Antibody mutations at the surface of a nuclear transport factor 2 family protein

The target, a nuclear transport factor 2 family protein from Rhabdothermincola: MSGPDALARRAAQRYVDAVNDADGERLLALFDEHATLLHPTGRYEGHASIRRFYEEIVFAGRARLRPGRLVAEDRTAMLEFFATSPLADADAAPLRTLDVFTVDGNGAITELVVYYL

The starting binder, an antibody Fv with heavy and light chains: VH: DVQLQESGPSLVKPSQTLSLTCSVTGDSITYGAWSWIRKFPGNRLEYMGYVTLFGNAHYNPSLKSRISITRDTSKNQYYLDLNSVTTEDTATYYCANFRGEYWGQGTLVTVSA VL: DIVLTQSPATLSVTPGNSVSLSCRASQSVGNTLHWYQQKSHESPRLLIKYATTLMSGIPSRFSGSGSGTDFTLSINSVETEDFGMYFCQQHFLGKSTFGGGTKLEIK

Computed backbone of the complex, before any changes:
Amino acid sequence: MSGPDALARRAAQRYVDAVNDADGERLLALFDEHATLLHPTGRYEGHASIRRFYEEIVFAGRARLRPGRLVAEDRTAMLEFFATSPLADADAAPLRTLDVFTVDGNGAITELVVYYL
Amino acid sequence: DVQLQESGPSLVKPSQTLSLTCSVTGDSITYGAWSWIRKFPGNRLEYMGYVTLFGNAHYNPSLKSRISITRDTSKNQYYLDLNSVTTEDTATYYCANFRGEYWGQGTLVTVSA
Amino acid sequence: DIVLTQSPATLSVTPGNSVSLSCRASQSVGNTLHWYQQKSHESPRLLIKYATTLMSGIPSRFSGSGSGTDFTLSINSVETEDFGMYFCQQHFLGKSTFGGGTKLEIK
């Protein structure tokens, strides 16, 4: 029996894989149609806005995510990331983030909040 | 319509701190991220940094030891502090939203003894 | 850091003729390249975002092309109001850099 924390945990894990594969269609499919992304750079609502964020910032920046601690309870998962890019200076420290995923009863991401650490 | 307006001194002495205010009208600064950019004599633009949606800031590494960008959501303003200025900091300073859609008119700051 | 090299530094043109302005990145930036116009005594104005997307209210004589490392801003049939500075900009992991600019001036 899959609990709500298992749904949130799986969504976070699938998110990492989709981002690292630069698979925009698979990534978008993880989000509810009306999902909201709250990111240090702005608020992105709905599939069209979220798609543009990932295409224009994350994929164009060739972001590579190394996951850290993952904690899930109820419909919420919190996942640490260490983000790098081959476009960054070779000695640049990874960008550390904390991503907070909220999912619905089907495991679709309804809200993603990104904090820089 | 969103409008941005820079304010502050036009003349600063070397070694002092340059402090500027950006006043934002037409939208809440809590709904976006907000930048400072400067233009040197000779038309070179430098991105200085921005304050995030959440109120913390990120800076151009070349300025990181001297720069602070903060905001006051109750006044709908955000600020630039640049410490230990030299004549090389003479520039026109602009505030703008992160996406570059809205810009202030710019304010010339001269650093001179 | 990613360096944006704009060429030419100055471009003299007779109104009515078409021009292309170049921006080359030192490494691939995908499509995260934006174009600004700055006329004398004015603030920069965003013309094109993400290499090709024309901003609302910008005349259709402006267009952008390219991806990766080589980008072009094209102005079809230059008008007198188009003279001024043109800058490219990119964003990467919370950092941004500008190109050195191209001055478009009347011949």

The site on the target includes a stretch from L38 to Y44 that turns at P40 and T41, strand residues L95 and V113 to Y116, helical residues E56, I57, A60 and G61, and a loop from S85 to A92. Binder residues are always marked heavy or light; all others are the target's. Numbering runs sequentially along each chain and follows no antibody scheme.

All structures and outcomes here are computed predictions, untested by experiment. Each variant is built on, and compared with, the best design so far, called the reference.

Does the heavy H58F + light F92Y variant bind the target more tightly than the reference?

Result: No, predicted binding is weaker. In the reference, heavy H58 in CDR-H2 rests against Y116, and light F92 in CDR-L3 against G61, L87 and A88. The mutations remove a polar ring at one position and add a hydroxyl at the other. The variant cannot be placed reliably on the target, so its contacts offer no explanation.

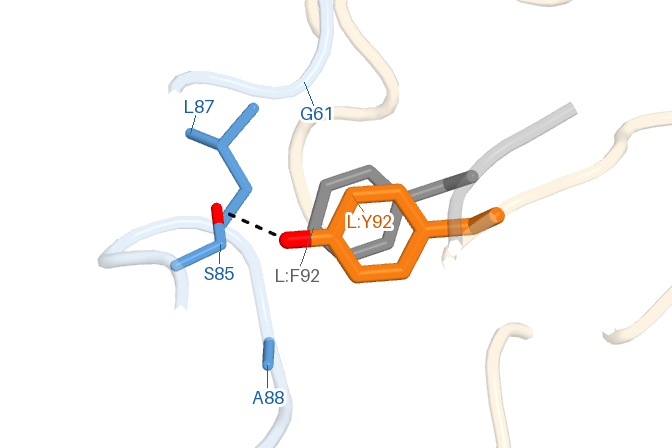
Light F92Y near G61, S85, L87 and A88, with the old side chain gray, the new one orange and target residues blue. Only one of the repeated predictions is pictured each time, with dashes for its possible hydrogen bonds; the description keeps to bonds found in a majority of the models.

Is the heavy F54L + light Y50K variant a stronger binder?

Result: No, it is predicted to be weaker. Heavy F54 in CDR-H2 lies against L38, H39, P40, V113 and Y115, a largely nonpolar patch, while light Y50 in CDR-L2 touches E56. Leucine may cover the patch less well, and lysine could in principle pair with E56, but no dependable pose emerges to show either.

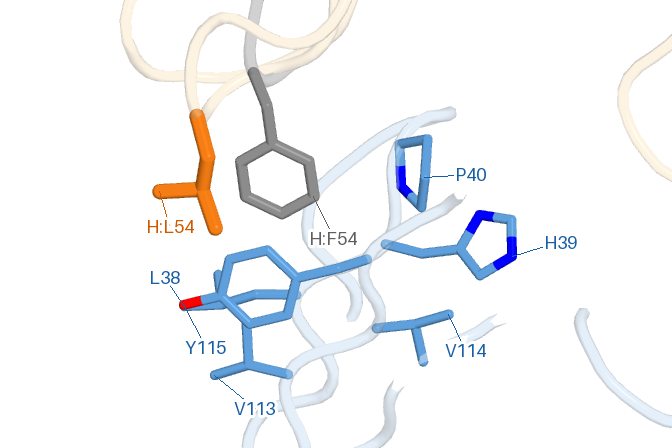
Heavy F54L beside L38, H39, P40, V113 and Y115.

How does heavy T52V + heavy F54Y affect the thermodynamic favorability of binding?

Result: It is computed to go down. Heavy T52 in CDR-H2 sits against P40. Valine keeps its shape but drops its hydroxyl, while tyrosine brings a hydroxyl to the nonpolar patch under heavy F54. Either could be costly, and the variant's placement is too uncertain to say which.

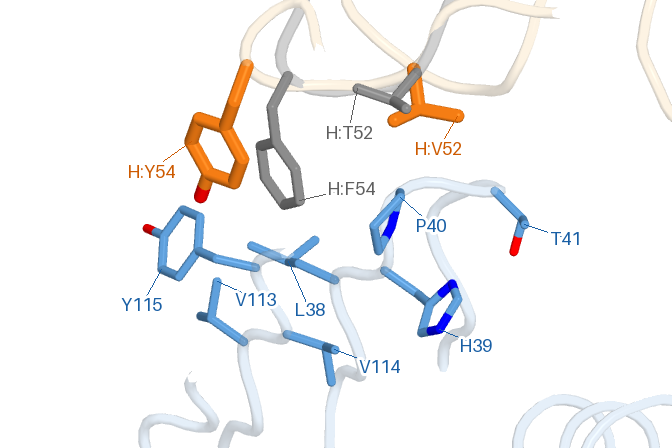
Heavy T52V + heavy F54Y overlaid on the reference pose, near P40, T41, V113 and Y115.

True or false: heavy T52Y would boost affinity for the target.

Result: False; predicted affinity falls. This lone mutation swaps a small side chain next to P40 for a large ring. Crowding is a reasonable inference, though there is no trustworthy pose to confirm it.

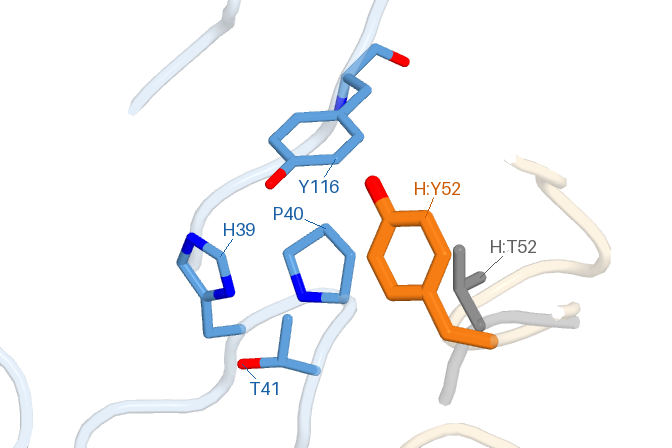
Heavy T52Y overlaid on the reference pose, near H39, P40, T41 and Y116.

Does the heavy L53K + heavy R99Y variant hold the target more tightly?

Result: Seemingly not; its modelled grip loosens. Heavy L53 in CDR-H2 lies along L38, H39 and P40, with a backbone hydrogen bond to P40. Heavy R99 in CDR-H3 only grazes Y44. A long, charged lysine may fit poorly against the turn, but the binding mode is unresolved and the two effects cannot be separated.

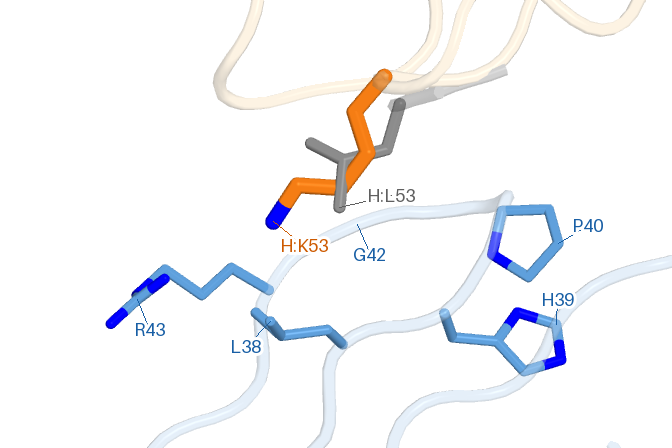
Heavy L53K overlaid on the reference pose, near L38, H39, P40 and G42.

Is heavy F54M + light Y50R expected to enhance or reduce affinity?

Result: It is expected to reduce it. Flexible methionine replaces the flat ring on the patch around V113 and Y115, and arginine replaces the ring beside E56. No convincing complex shows the new contacts, but nonpolar character at the first position and positive charge at the second appear insufficient together.

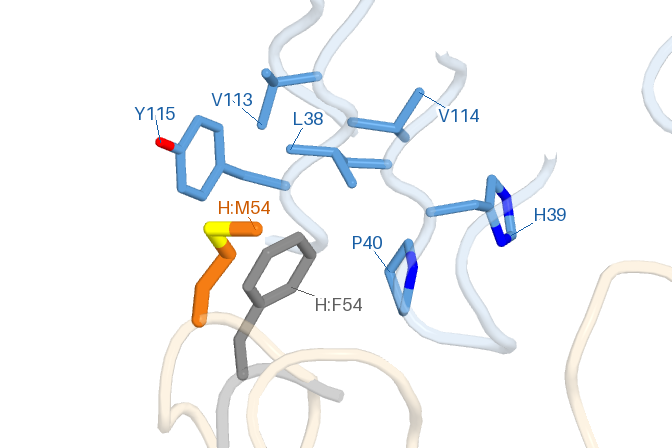
Heavy F54M beside L38, H39, P40, V113 and Y115.

Does heavy L53S + light Q27F give tighter binding than the reference?

Result: No, computed binding is weaker. Serine offers much less surface to L38, H39 and P40. Phenylalanine cannot make the side-chain hydrogen bond that light Q27 in CDR-L1 gives to the L87 backbone. Both losses are plausible causes, with no reliable structure to decide between them.

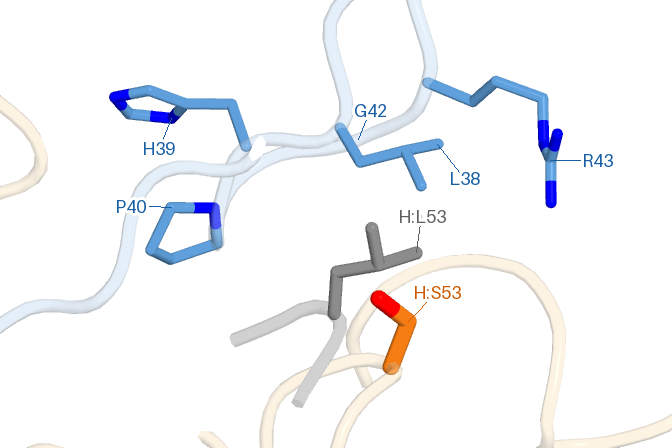
Heavy L53S near L38, H39, P40 and G42.

Is the heavy F54E + light Y50K variant a stronger binder?

Result: No, it is modelled as weaker. Burying glutamate on the nonpolar patch would mean stripping water from a charge, and the ring beside E56 is removed again. The pose is uncertain here too, and the starting design remains the reference.

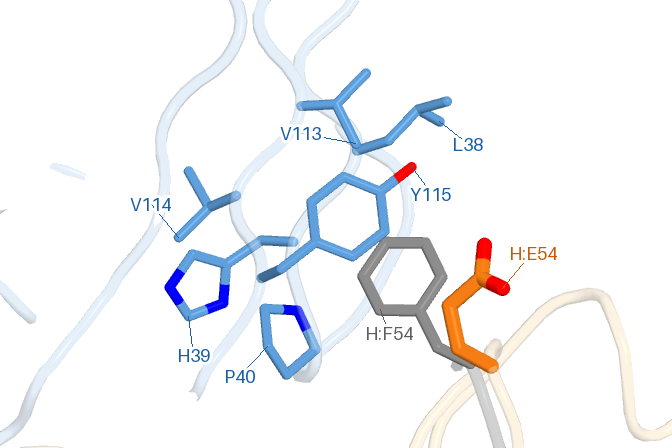
Heavy F54E overlaid on the reference pose, near L38, P40, V113 and Y115.

What does light G94L do to the favorability of binding?

Result: It is predicted to go up. Light G94 in CDR-L3 has no lasting contact with the target, whereas leucine reaches T41 and Y116, probably filling unused space. Elsewhere, heavy L53 gains contact with G42 and heavy R99 forms a salt bridge with E56. Light D1 loses its backbone hydrogen bond to D89, but also escapes that residue's like charge. This variant becomes the reference.

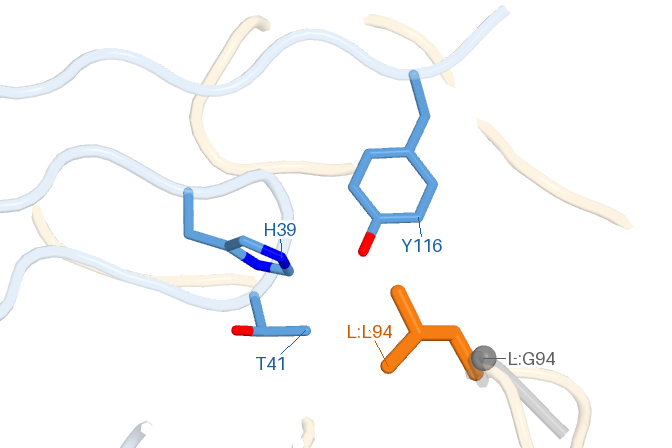
Light G94L near H39, T41 and Y116.

True or false: heavy L53T + light L94F would raise affinity.

Result: True, predicted affinity rises. Heavy T53 gives up leucine's packing on L38, H39 and P40, but keeps the backbone bond to P40 and the contact with G42, and adds a hydrogen bond to the H39 backbone. Light F94 retains T41 and Y116 and extends to H39, I57 and L95. Heavy Y50 also gains a hydrogen bond to Y116. A hydroxyl facing exposed backbone and broader packing could both help, and both mutations are carried forward.

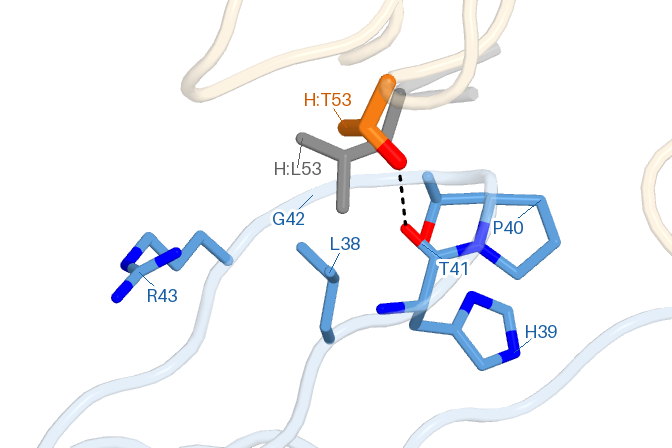
Heavy L53T near L38, H39, P40 and G42.

Does the heavy R99F variant grip the target more tightly?

Result: Seemingly yes, according to the prediction. In the current reference, heavy R99 hydrogen-bonds to Y44. Phenylalanine instead settles against T41 and I57, and heavy A33 gains a backbone hydrogen bond with T41. Nonpolar packing appears to be worth more here than arginine's polar contact. The mutation is kept.

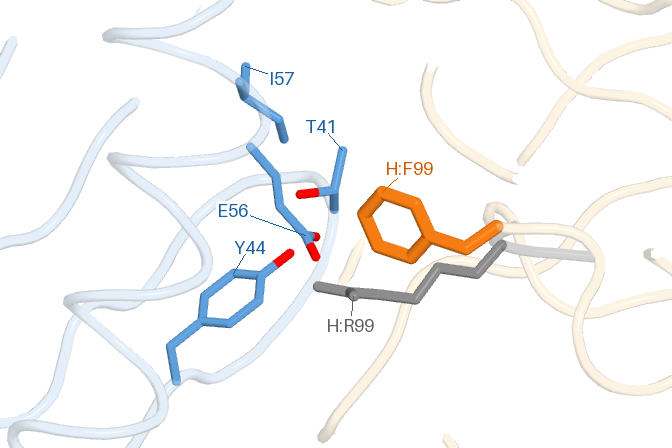
Heavy R99F among T41, Y44, E56 and I57.

Is heavy F99N + light Q27K expected to enhance or reduce affinity?

Result: It is expected to reduce it. The smaller, polar heavy N99 loses the packing on T41 and I57, and heavy A33 loses its bond with T41. Light K27 turns a glancing contact with D89 into a salt bridge, which apparently does not compensate. The reference stands.

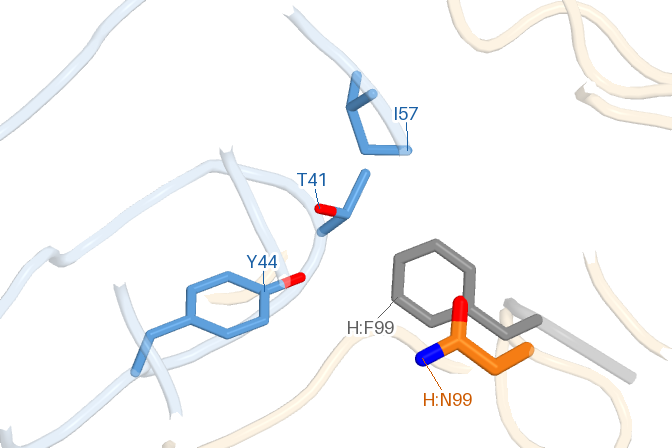
Heavy F99N near T41, Y44 and I57.

Does the heavy Y31N + light F94M variant bind more tightly than the reference?

Result: Yes, it is predicted to bind more tightly. Heavy N31 in CDR-H1 preserves tyrosine's backbone hydrogen bond and packing with R43. Light M94 keeps T41 and Y116, trading H39 and L95 for P40. Heavy T53 now touches P40 and adds hydrogen bonds to the P40 and G42 backbones. Against this, heavy A33 loses its bond with T41, and heavy Y50 and heavy H58 lose their Y116 contacts. A closer fit around the turn may explain the gain, though neither mutation can be credited alone. Both are retained.

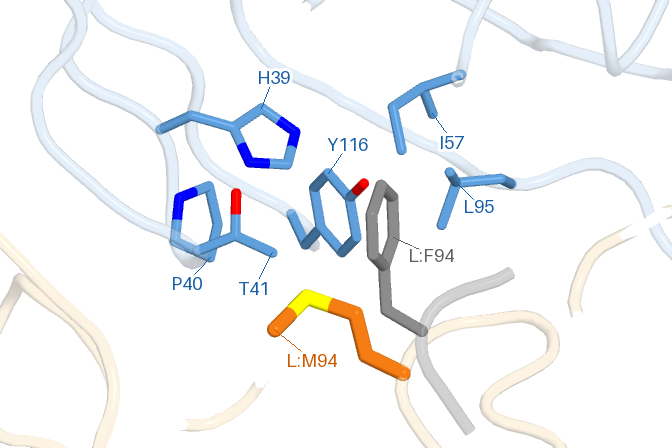
Light F94M near H39, P40, T41, L95 and Y116.

Is the light G30E + light F92Y variant a stronger binder?

Result: Yes, it is computed to be stronger. Light G30 in CDR-L1 only brushes L87, while glutamate lies along S85, L87 and A88, apparently contributing surface with no salt bridge. Light Y92 makes only faint contact with A88 and A92, where phenylalanine rested on A88. The contacts point toward light E30, but do not isolate it. Light F92Y also appeared in the weaker first variant, so it cannot be judged apart from its context. Both mutations join the reference.

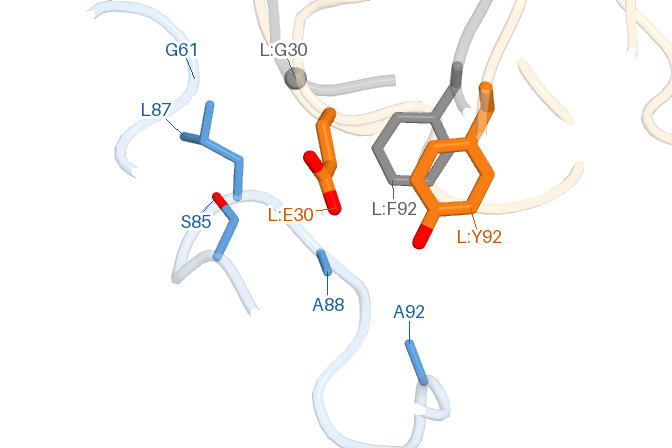
Light G30E + light F92Y near S85, L87, A88 and A92.

How does heavy F98Y + light Y50V affect the favorability of binding?

Result: It is predicted to fall sharply. Heavy Y98 in CDR-H3 touches T41 just as phenylalanine does, while light V50 leaves I57 for E56 and A60. CDR-L1 rearranges its contacts: light S28 trades A88 and a backbone hydrogen bond with D89 for L87, light E30 reaches G61, and light N31 forms a backbone bond with A60. Heavy N31 loses its packing on R43. Losing a ring or burying a hydroxyl may shift the whole binder, but the contacts do not clearly explain so large a drop. The variant is discarded.

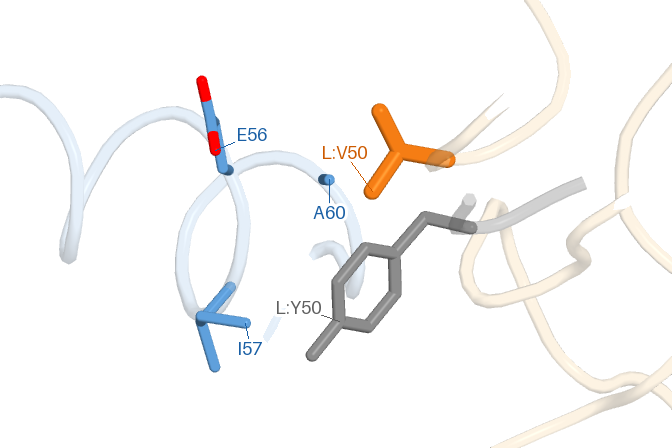
Light Y50V near E56, I57 and A60.

The best design overall carries heavy Y31N + heavy L53T + heavy R99F + light G30E + light F92Y + light G94M. It has a confidently modelled interface and is predicted to bind far better than the start.

Its sequence: VH: DVQLQESGPSLVKPSQTLSLTCSVTGDSITNGAWSWIRKFPGNRLEYMGYVTTFGNAHYNPSLKSRISITRDTSKNQYYLDLNSVTTEDTATYYCANFFGEYWGQGTLVTVSA VL: DIVLTQSPATLSVTPGNSVSLSCRASQSVENTLHWYQQKSHESPRLLIKYATTLMSGIPSRFSGSGSGTDFTLSINSVETEDFGMYFCQQHYLMKSTFGGGTKLEIK

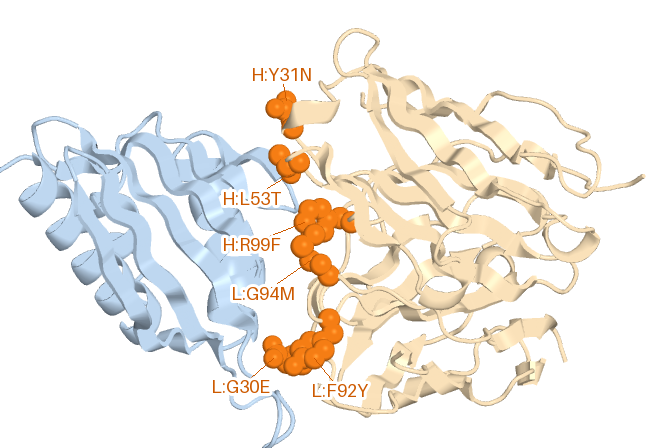
The final complex, with the target pale blue, the binder pale orange and side chains that differ from the start as orange spheres.

What does this target want from a binder? The predictions favor close enclosure of the turn at P40 and T41. That means a sizeable nonpolar side chain at light 94 reaching T41 and Y116, phenylalanine at heavy 98 and heavy 99 against T41, and threonine at heavy 52 and heavy 53, the latter bonding to exposed target backbone. Heavy 31 meets R43 and needs no ring to do so. At the edge, the predictions favor glutamate at light 30 lying along the loop around L87.

They also favor keeping heavy F54 on its nonpolar patch and light Y50 against the helix, since every variant replacing either fares worse, although always with a second mutation. They argue against a bulky ring at heavy 52 and against giving up packing at heavy 99 for a salt bridge at the periphery.